# Designing a minibinder against a VbhA antitoxin domain

The target is the antitoxin VbhA domain-containing protein from Micrococcales.

Target sequence: MTLDDLLQSYAAGAVDRAQLVDELVRWNYAPQARPADELDDLLVDPPGSFADVEHALRQGLIDDALFDEVADRIEAEATA

Starting binder sequence: MSEQERRRLLRRERRRIIYEGLDELAAAAGLSPDEAERRFGIPLNGEDDPREEAAVLARVAKHFPKHREELERIAERMFAELRAARARA

The two are predicted to dock like this:
């Protein structure tokens, strides 16, 4: 199951909010793409990076509260 | 205010700055916001990394020469606002 599949399953009502949050917190994200140099015009983040979650927020598939809960938990685990 | 609350507020402020800048870029370029994000490579996480700014400006210069000056002004302001937001946090 891809990250996009998970987000779409939530949007379709097949996954509830608590389950989505737990899955997103535990997800093994691909590294965010970085420009190779300042002339790099290729797009950009690989599928399965955290950018997919940011795109879902932008699209309205998840709301700010859900996004912030996930981000807070990920940050808390990174600093523990 | 806790450190977690402060990070959440910064995250939301960065998001606001990015979405507003993206809407302006899209309007100036004649693109939808989704297409503008892809074409300019806008970092939705709101980081003010100089490497990201340089890449966006290079894409503007390469792919949108007709609107270059306006698009550069919008992008530079957006990244300047991100830097200011980080400095206030």
């Amino acid at each position: 199951m891809t990250l996009d599949d998970l987000l779409q399953s939530y949007a379709a009502g097949a996954v509830d909010r608590a389950q989505l949050v737990d899955e997103l917190v535990r997800w093994n994200y691909a590294p965010q793409a970085r420009p190779a140099d300042e002339l790099d015009d290729l797009l950009v983040d690989p599928p399965g990076s955290f950018a997919d979650v940011e795109h879902a927020l932008r699209q309205g598939l998840i709301d700010d509260a859900l996004f912030d809960e996930v981000a807070d938990r990920i940050e808390a685990e990174a600093t523990a | 205010m806790s450190e977690q609350e402060r990070r959440r507020l910064l995250r939301r402020e960065r998001r606001r700055i990015i979405y507003e800048g993206l809407d302006e870029l899209a309007a100036a370029a004649g693109l939808s916001p989704d297409e503008a994000e892809r074409r300019f490579g806008i970092p939705l996480n709101g980081e003010d990394d100089p490497r990201e700014e340089a890449a966006v400006l290079a894409r503007v210069a390469k792919h949108f020469p007709k609107h270059r000056e306006e698009l550069e002004r919008i992008a530079e302001r957006m990244f300047a606002e991100l830097r200011a937001a980080r400095a206030r946090a």

All structures and binding effects described here were computed, and none was measured in an experiment.

## The binder's first helix and loop

The first variant, Arg11Lys/Asp23Thr/Leu44Glu/Ala55Glu, was predicted to be severely damaging. In the starting binder, Arg11 formed salt bridges with target Asp68, Asp72 and Glu75, Leu44 lay against target Glu54 and His55, and Ala55 touched target Pro35. The variant could not be placed reliably on the target. Added negative charge may have suited this acidic protein poorly, but no single change could be blamed.

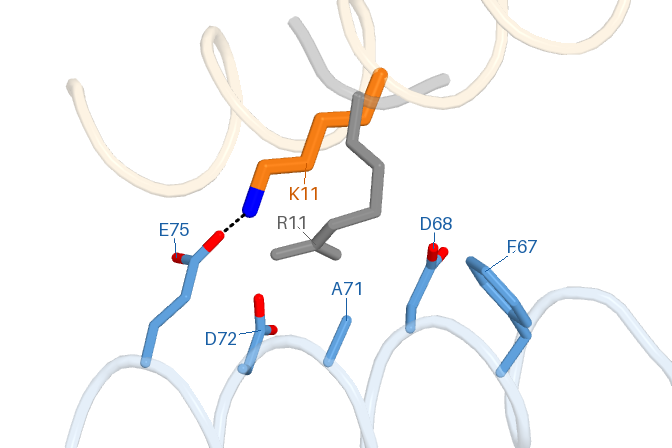
Arg11Lys with target Asp68, Asp72 and Glu75, showing the old side chain in gray, the new in orange and target residues in blue. Here and below, any dashes link polar atoms that lie close in one sampled model; the discussion ignores those that don't recur across predictions.

Gly41Arg, in the binder's loop, gave a predicted gain. Glycine had only grazed target Leu43. Arginine packed against it, hydrogen-bonded to the backbone of target Ala33 and paired with target Asp45, apparently supplying both reach and a complementary charge. This became the best design so far.

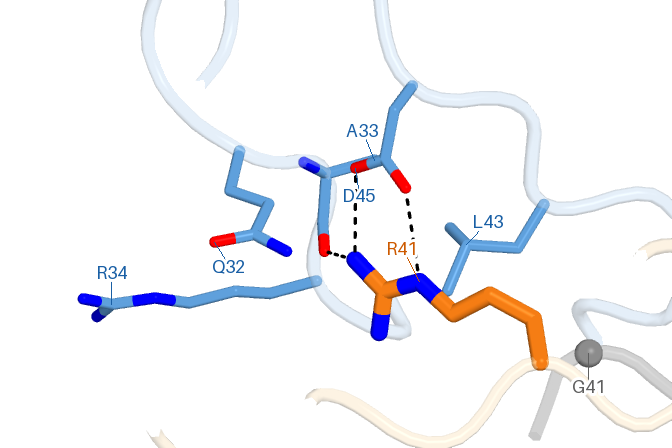
Gly41Arg with target Ala33, Leu43 and Asp45.

Arg11Tyr was expected to hurt badly. Arginine's salt bridges and its packing on target Phe67 and Ala71 gave way to a glancing contact with Glu75. A neutral ring probably could not replace a positive group among clustered carboxylates.

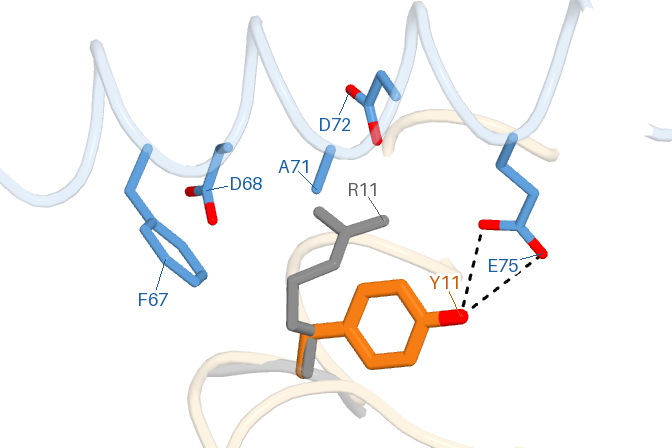
Arg11Tyr with target Phe67, Asp68, Ala71, Asp72 and Glu75.

Gln4Tyr was predicted to be deleterious. Tyrosine kept glutamine's packing against target Asp72 and added a hydrogen bond, while binder Arg15 lost contact with target Phe67. These contacts did not clearly explain the result.

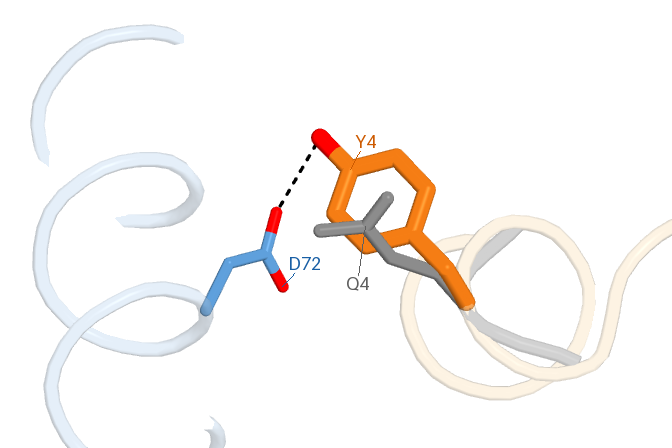
Gln4Tyr with target Asp72.

## Around target His55 and Arg58

A large predicted loss followed Gln4Glu/Glu37Tyr. Binder Glu4 no longer touched target Asp72, perhaps because like charges repel. In the second helix, Glu37 had hydrogen-bonded to target His55 and packed on Arg58, whereas tyrosine bonded to Glu54 and lay against His55. Binder Arg41 also lost its bond to target Ala33.

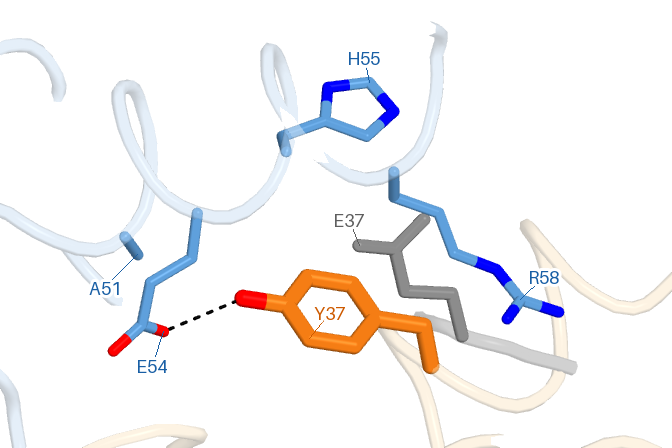
Glu37Tyr with target Glu54, His55 and Arg58.

Leu22Phe/Glu37Gln was predicted to be damaging. Phenylalanine, like leucine, scarcely reached target Arg58. Glutamine gave up the hydrogen bond to target His55 and only brushed Glu54 and Arg58, so neither change offered a firm new contact.

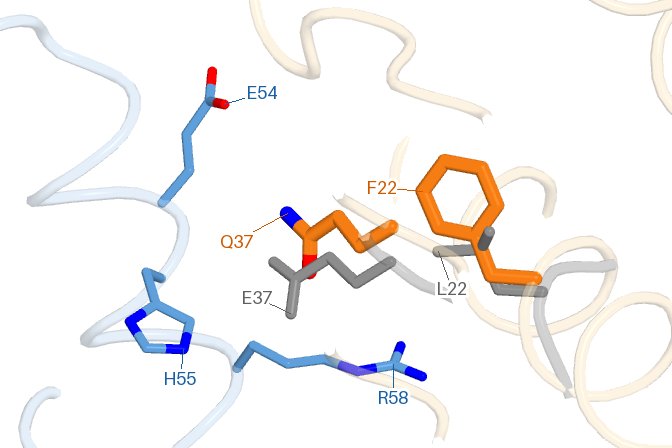
Leu22Phe/Glu37Gln with target Glu54, His55 and Arg58.

Arg12Gln/Tyr19Phe was predicted to be advantageous. Binder Gln12 replaced a salt bridge to target Asp68 with a hydrogen bond. Phe19 kept tyrosine's packing on target Arg58 and added Leu57, while binder Leu44 gained contact with target Phe67. Better nonpolar packing may have been responsible, although the changes were not tested separately. Both were carried forward.

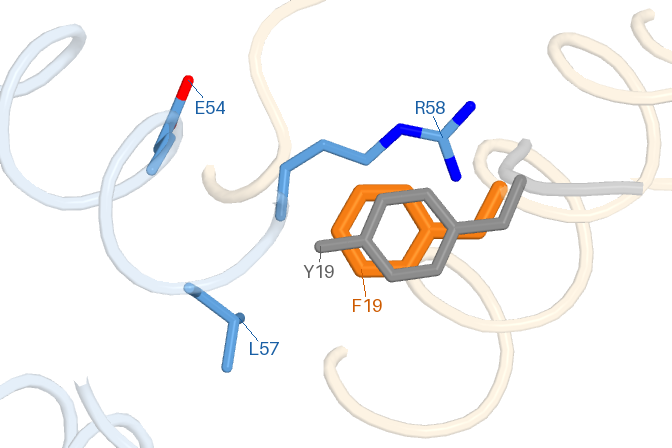
Tyr19Phe with target Glu54, Leu57 and Arg58.

## The target's acidic helix and Pro35 loop

Arg11Lys/Gln12His/Leu22His/Arg59Met was expected to hurt substantially. Lysine kept the salt bridges to target Asp72 and Glu75 but lost arginine's contacts with Asp68 and Ala71, possibly because its small amino group spans less than a guanidinium. Binder His12 preserved the hydrogen bond to target Asp68, His22 lost the packing on target Arg58, and Met59 gave up only marginal contacts.

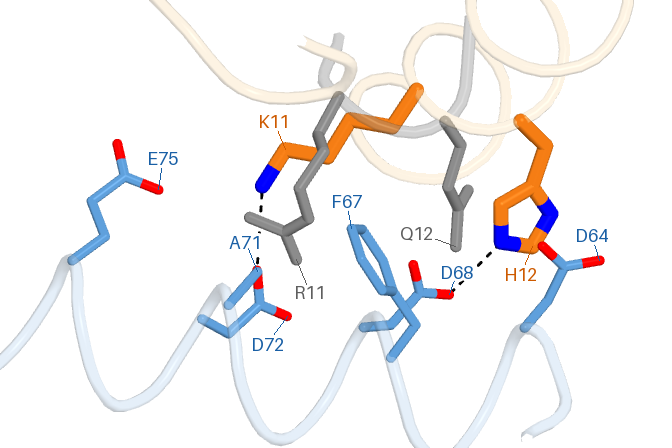
Arg11Lys/Gln12His with target Asp64, Asp68, Ala71, Asp72 and Glu75.

Arg8Lys/Asp34Gln/Leu44Tyr/Glu52Gln produced a large predicted loss. Binder Lys8 still paired with target Asp72, but Gln34 lost a hydrogen bond to target Gln59, and Gln52 left target Pro35. Tyr44 held on to target Glu54 without leucine's packing on Phe67. The damage may have accumulated across these sites.

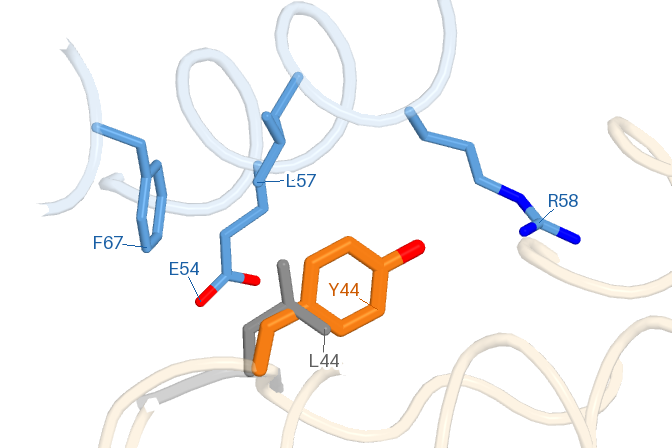
Leu44Tyr with target Glu54, Leu57, Arg58 and Phe67.

Arg11Met/Phe19Trp/Arg41Glu/Glu52Lys was predicted to be highly deleterious, and no dependable binding arrangement emerged. It removed the charge facing the target's acidic helix, enlarged the ring beside target Leu57 and replaced the partner of target Asp45 with an acid. It also reversed the charge next to target Pro35. Any of these could have contributed.

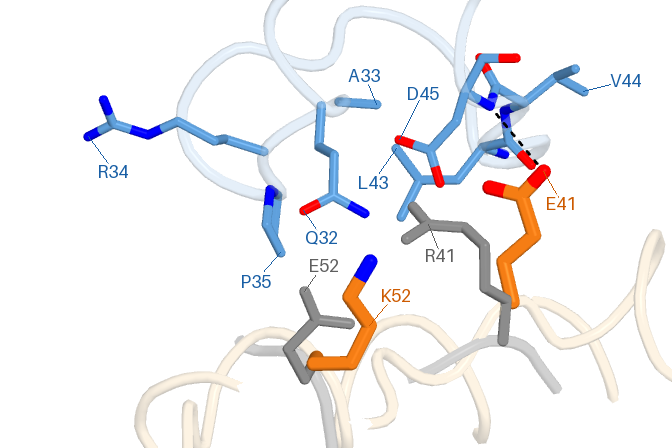
Arg41Glu/Glu52Lys with target Ala33, Arg34, Pro35 and Asp45.

On its own, Arg11His was predicted to be severely damaging. Histidine, shorter and mostly uncharged, kept none of arginine's contacts. Binder Arg7 picked up a salt bridge to target Asp72, but Leu44 lost its hold on target Glu54 and Phe67, suggesting that position 11 also helped seat the loop.

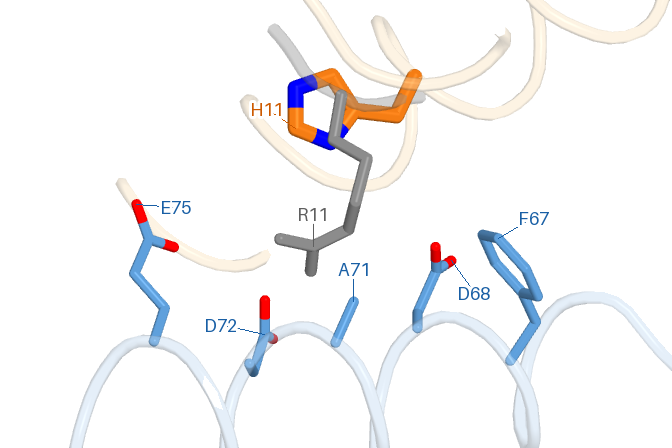
Arg11His with target Asp68, Ala71, Asp72 and Glu75.

## The binder's loop and flanking helices

Asn45Leu was predicted to be beneficial. Asparagine had made only faint contact with target Glu54, whereas leucine nestled against target Phe50, Phe67 and Ala71. Covering this hydrophobic patch with a nonpolar side chain was the likely source of the gain, and the change joined the best design so far.

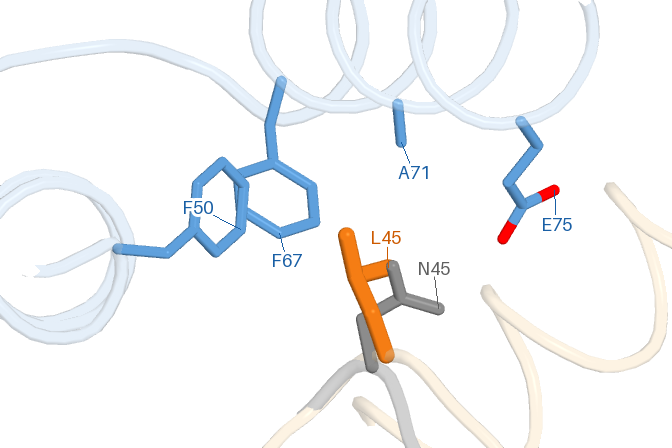
Asn45Leu with target Phe50, Phe67 and Ala71.

Asp49Pro, in the third helix, was expected to hurt. Aspartate had formed a salt bridge with target Arg34, and proline made no lasting contact. The missing charge pair probably carried a cost when nothing compensated for it.

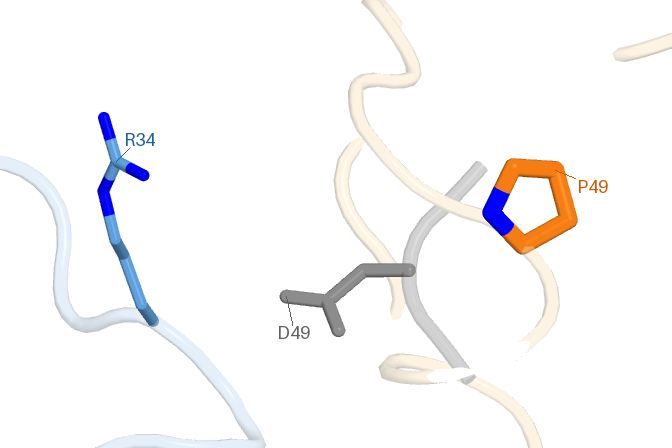
Asp49Pro with target Arg34.

Glu52Leu was predicted to be neutral and was not kept. Both side chains rested on target Pro35, suggesting that this contact did not need a charge. Binder Arg15 lost its packing on target Leu57 with no evident net penalty.

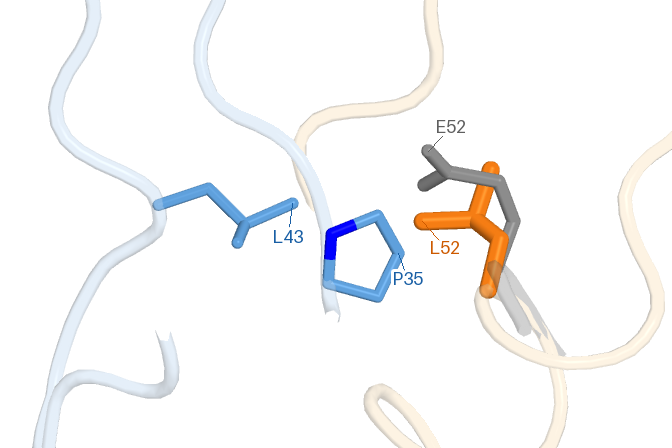
Glu52Leu with target Pro35 and Leu43.

Asp23Glu/Glu37Gln/Asp49Pro/Pro50Glu brought a predicted gain and became the best design so far. Binder Glu23 kept the salt bridge to target Arg58. Gln37 traded its hydrogen bond to target His55 for one to the Glu54 backbone, and packed on His55 and Arg58. Binder Arg38 now bonded to target His55, and binder Asp34 paired with target Arg58. Pro49 again gave up target Arg34, and position 50 stayed out of contact.

Glu37Gln and Asp49Pro had each appeared in a less favorable variant. The rearranged network around target His55 and Arg58 may have outweighed the losses here, but the credit belonged to the combination.

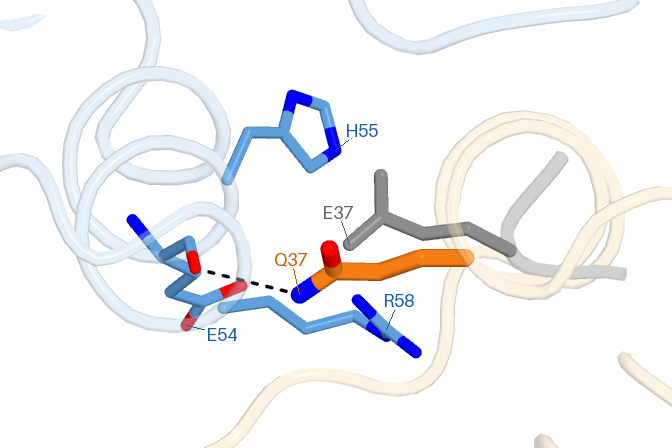
Glu37Gln with target Glu54, His55 and Arg58.

Glu23Val was predicted to be tolerated, with no clear gain, so glutamate stayed. Valine lost the salt bridge to target Arg58. That pairing was apparently dispensable, perhaps because binder Asp34 also engaged this arginine.

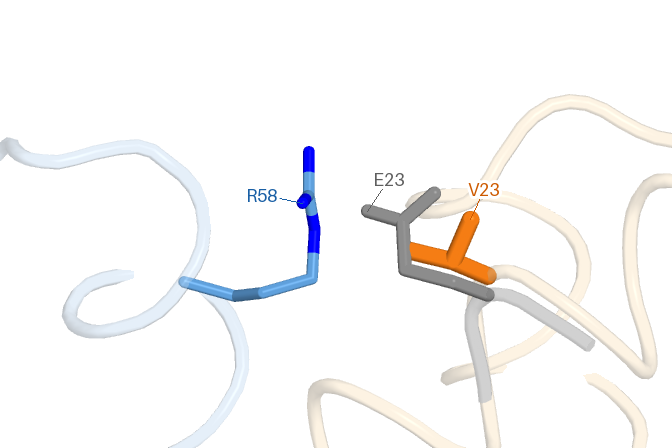
Glu23Val with target Arg58.

For Arg8Ala, the prediction was a loss. Alanine could not pair with target Asp72, and binder Arg11 also lost its salt bridge to target Asp68. Arg8 thus seemed to support the neighboring charge network as well as making its own contact.

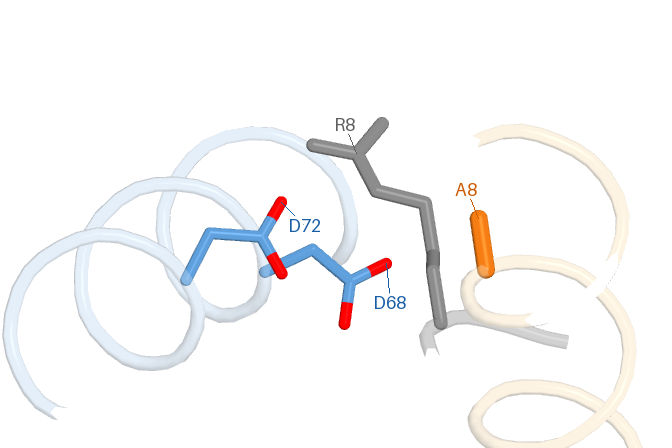
Arg8Ala with target Asp68 and Asp72.

Glu23Ile/Leu44Phe was predicted to be deleterious. Isoleucine dropped the salt bridge to target Arg58, as valine had. Phenylalanine kept leucine's contacts and added target Leu57, while the hydrogen bond to target His55 passed from binder Arg38 to Gln37. Since valine had been tolerated, the bulkier ring was a plausible cause, though the contacts did not establish this.

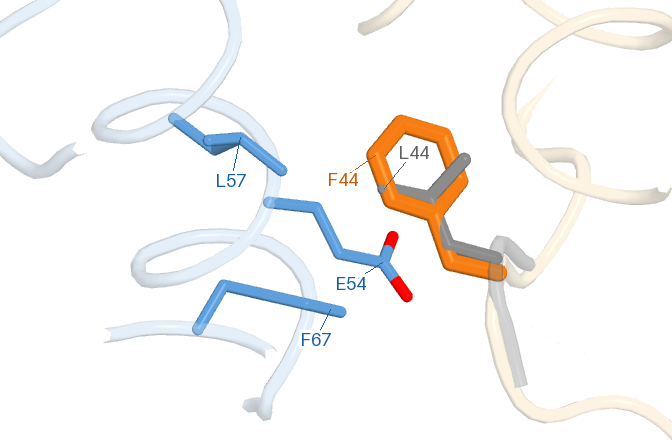
Leu44Phe with target Glu54, Leu57 and Phe67.

## The interface as a whole

The best design overall carried Arg12Gln/Tyr19Phe/Asp23Glu/Glu37Gln/Gly41Arg/Asn45Leu/Asp49Pro/Pro50Glu. It was predicted to be far better than the starting binder, and its interface was modelled with confidence.

Final binder sequence: MSEQERRRLLRQERRRIIFEGLEELAAAAGLSPDEAQRRFRIPLLGEDPEREEAAVLARVAKHFPKHREELERIAERMFAELRAARARA

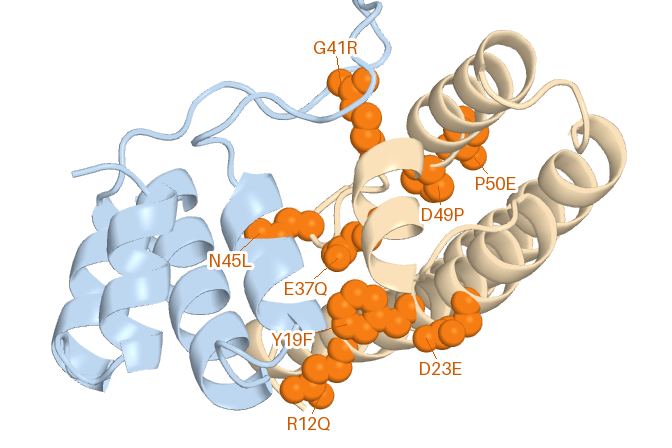
The final complex, with the target pale blue, the binder pale orange and side chains that differ from the start as orange spheres.

The predictions favored arginines along the binder's first helix, facing target Asp64, Asp68, Asp72 and Glu75. Arg11 had the strongest support, with Arg8 also contributing and Arg15 supplying further salt bridges, while neutral glutamine sufficed at position 12. In the loop, they favored Arg41 reaching toward target Asp40 and Asp45.

Nonpolar packing complemented these charges: binder Leu45 on target Phe50, Phe67 and Ala71, Leu44 on Phe67, and Phe19 on Leu57 and Arg58. Around target Glu54, His55 and Arg58, the favored arrangement was a polar network of binder Asp34, Gln37 and Arg38. Binder positions 23 and 52 each accepted a nonpolar replacement.

The predictions argued against replacing binder Arg11 or trimming Arg8. More tentatively, because the evidence came from combined changes, they disfavored aromatic rings at position 44 and new acidic side chains facing the target's carboxylates.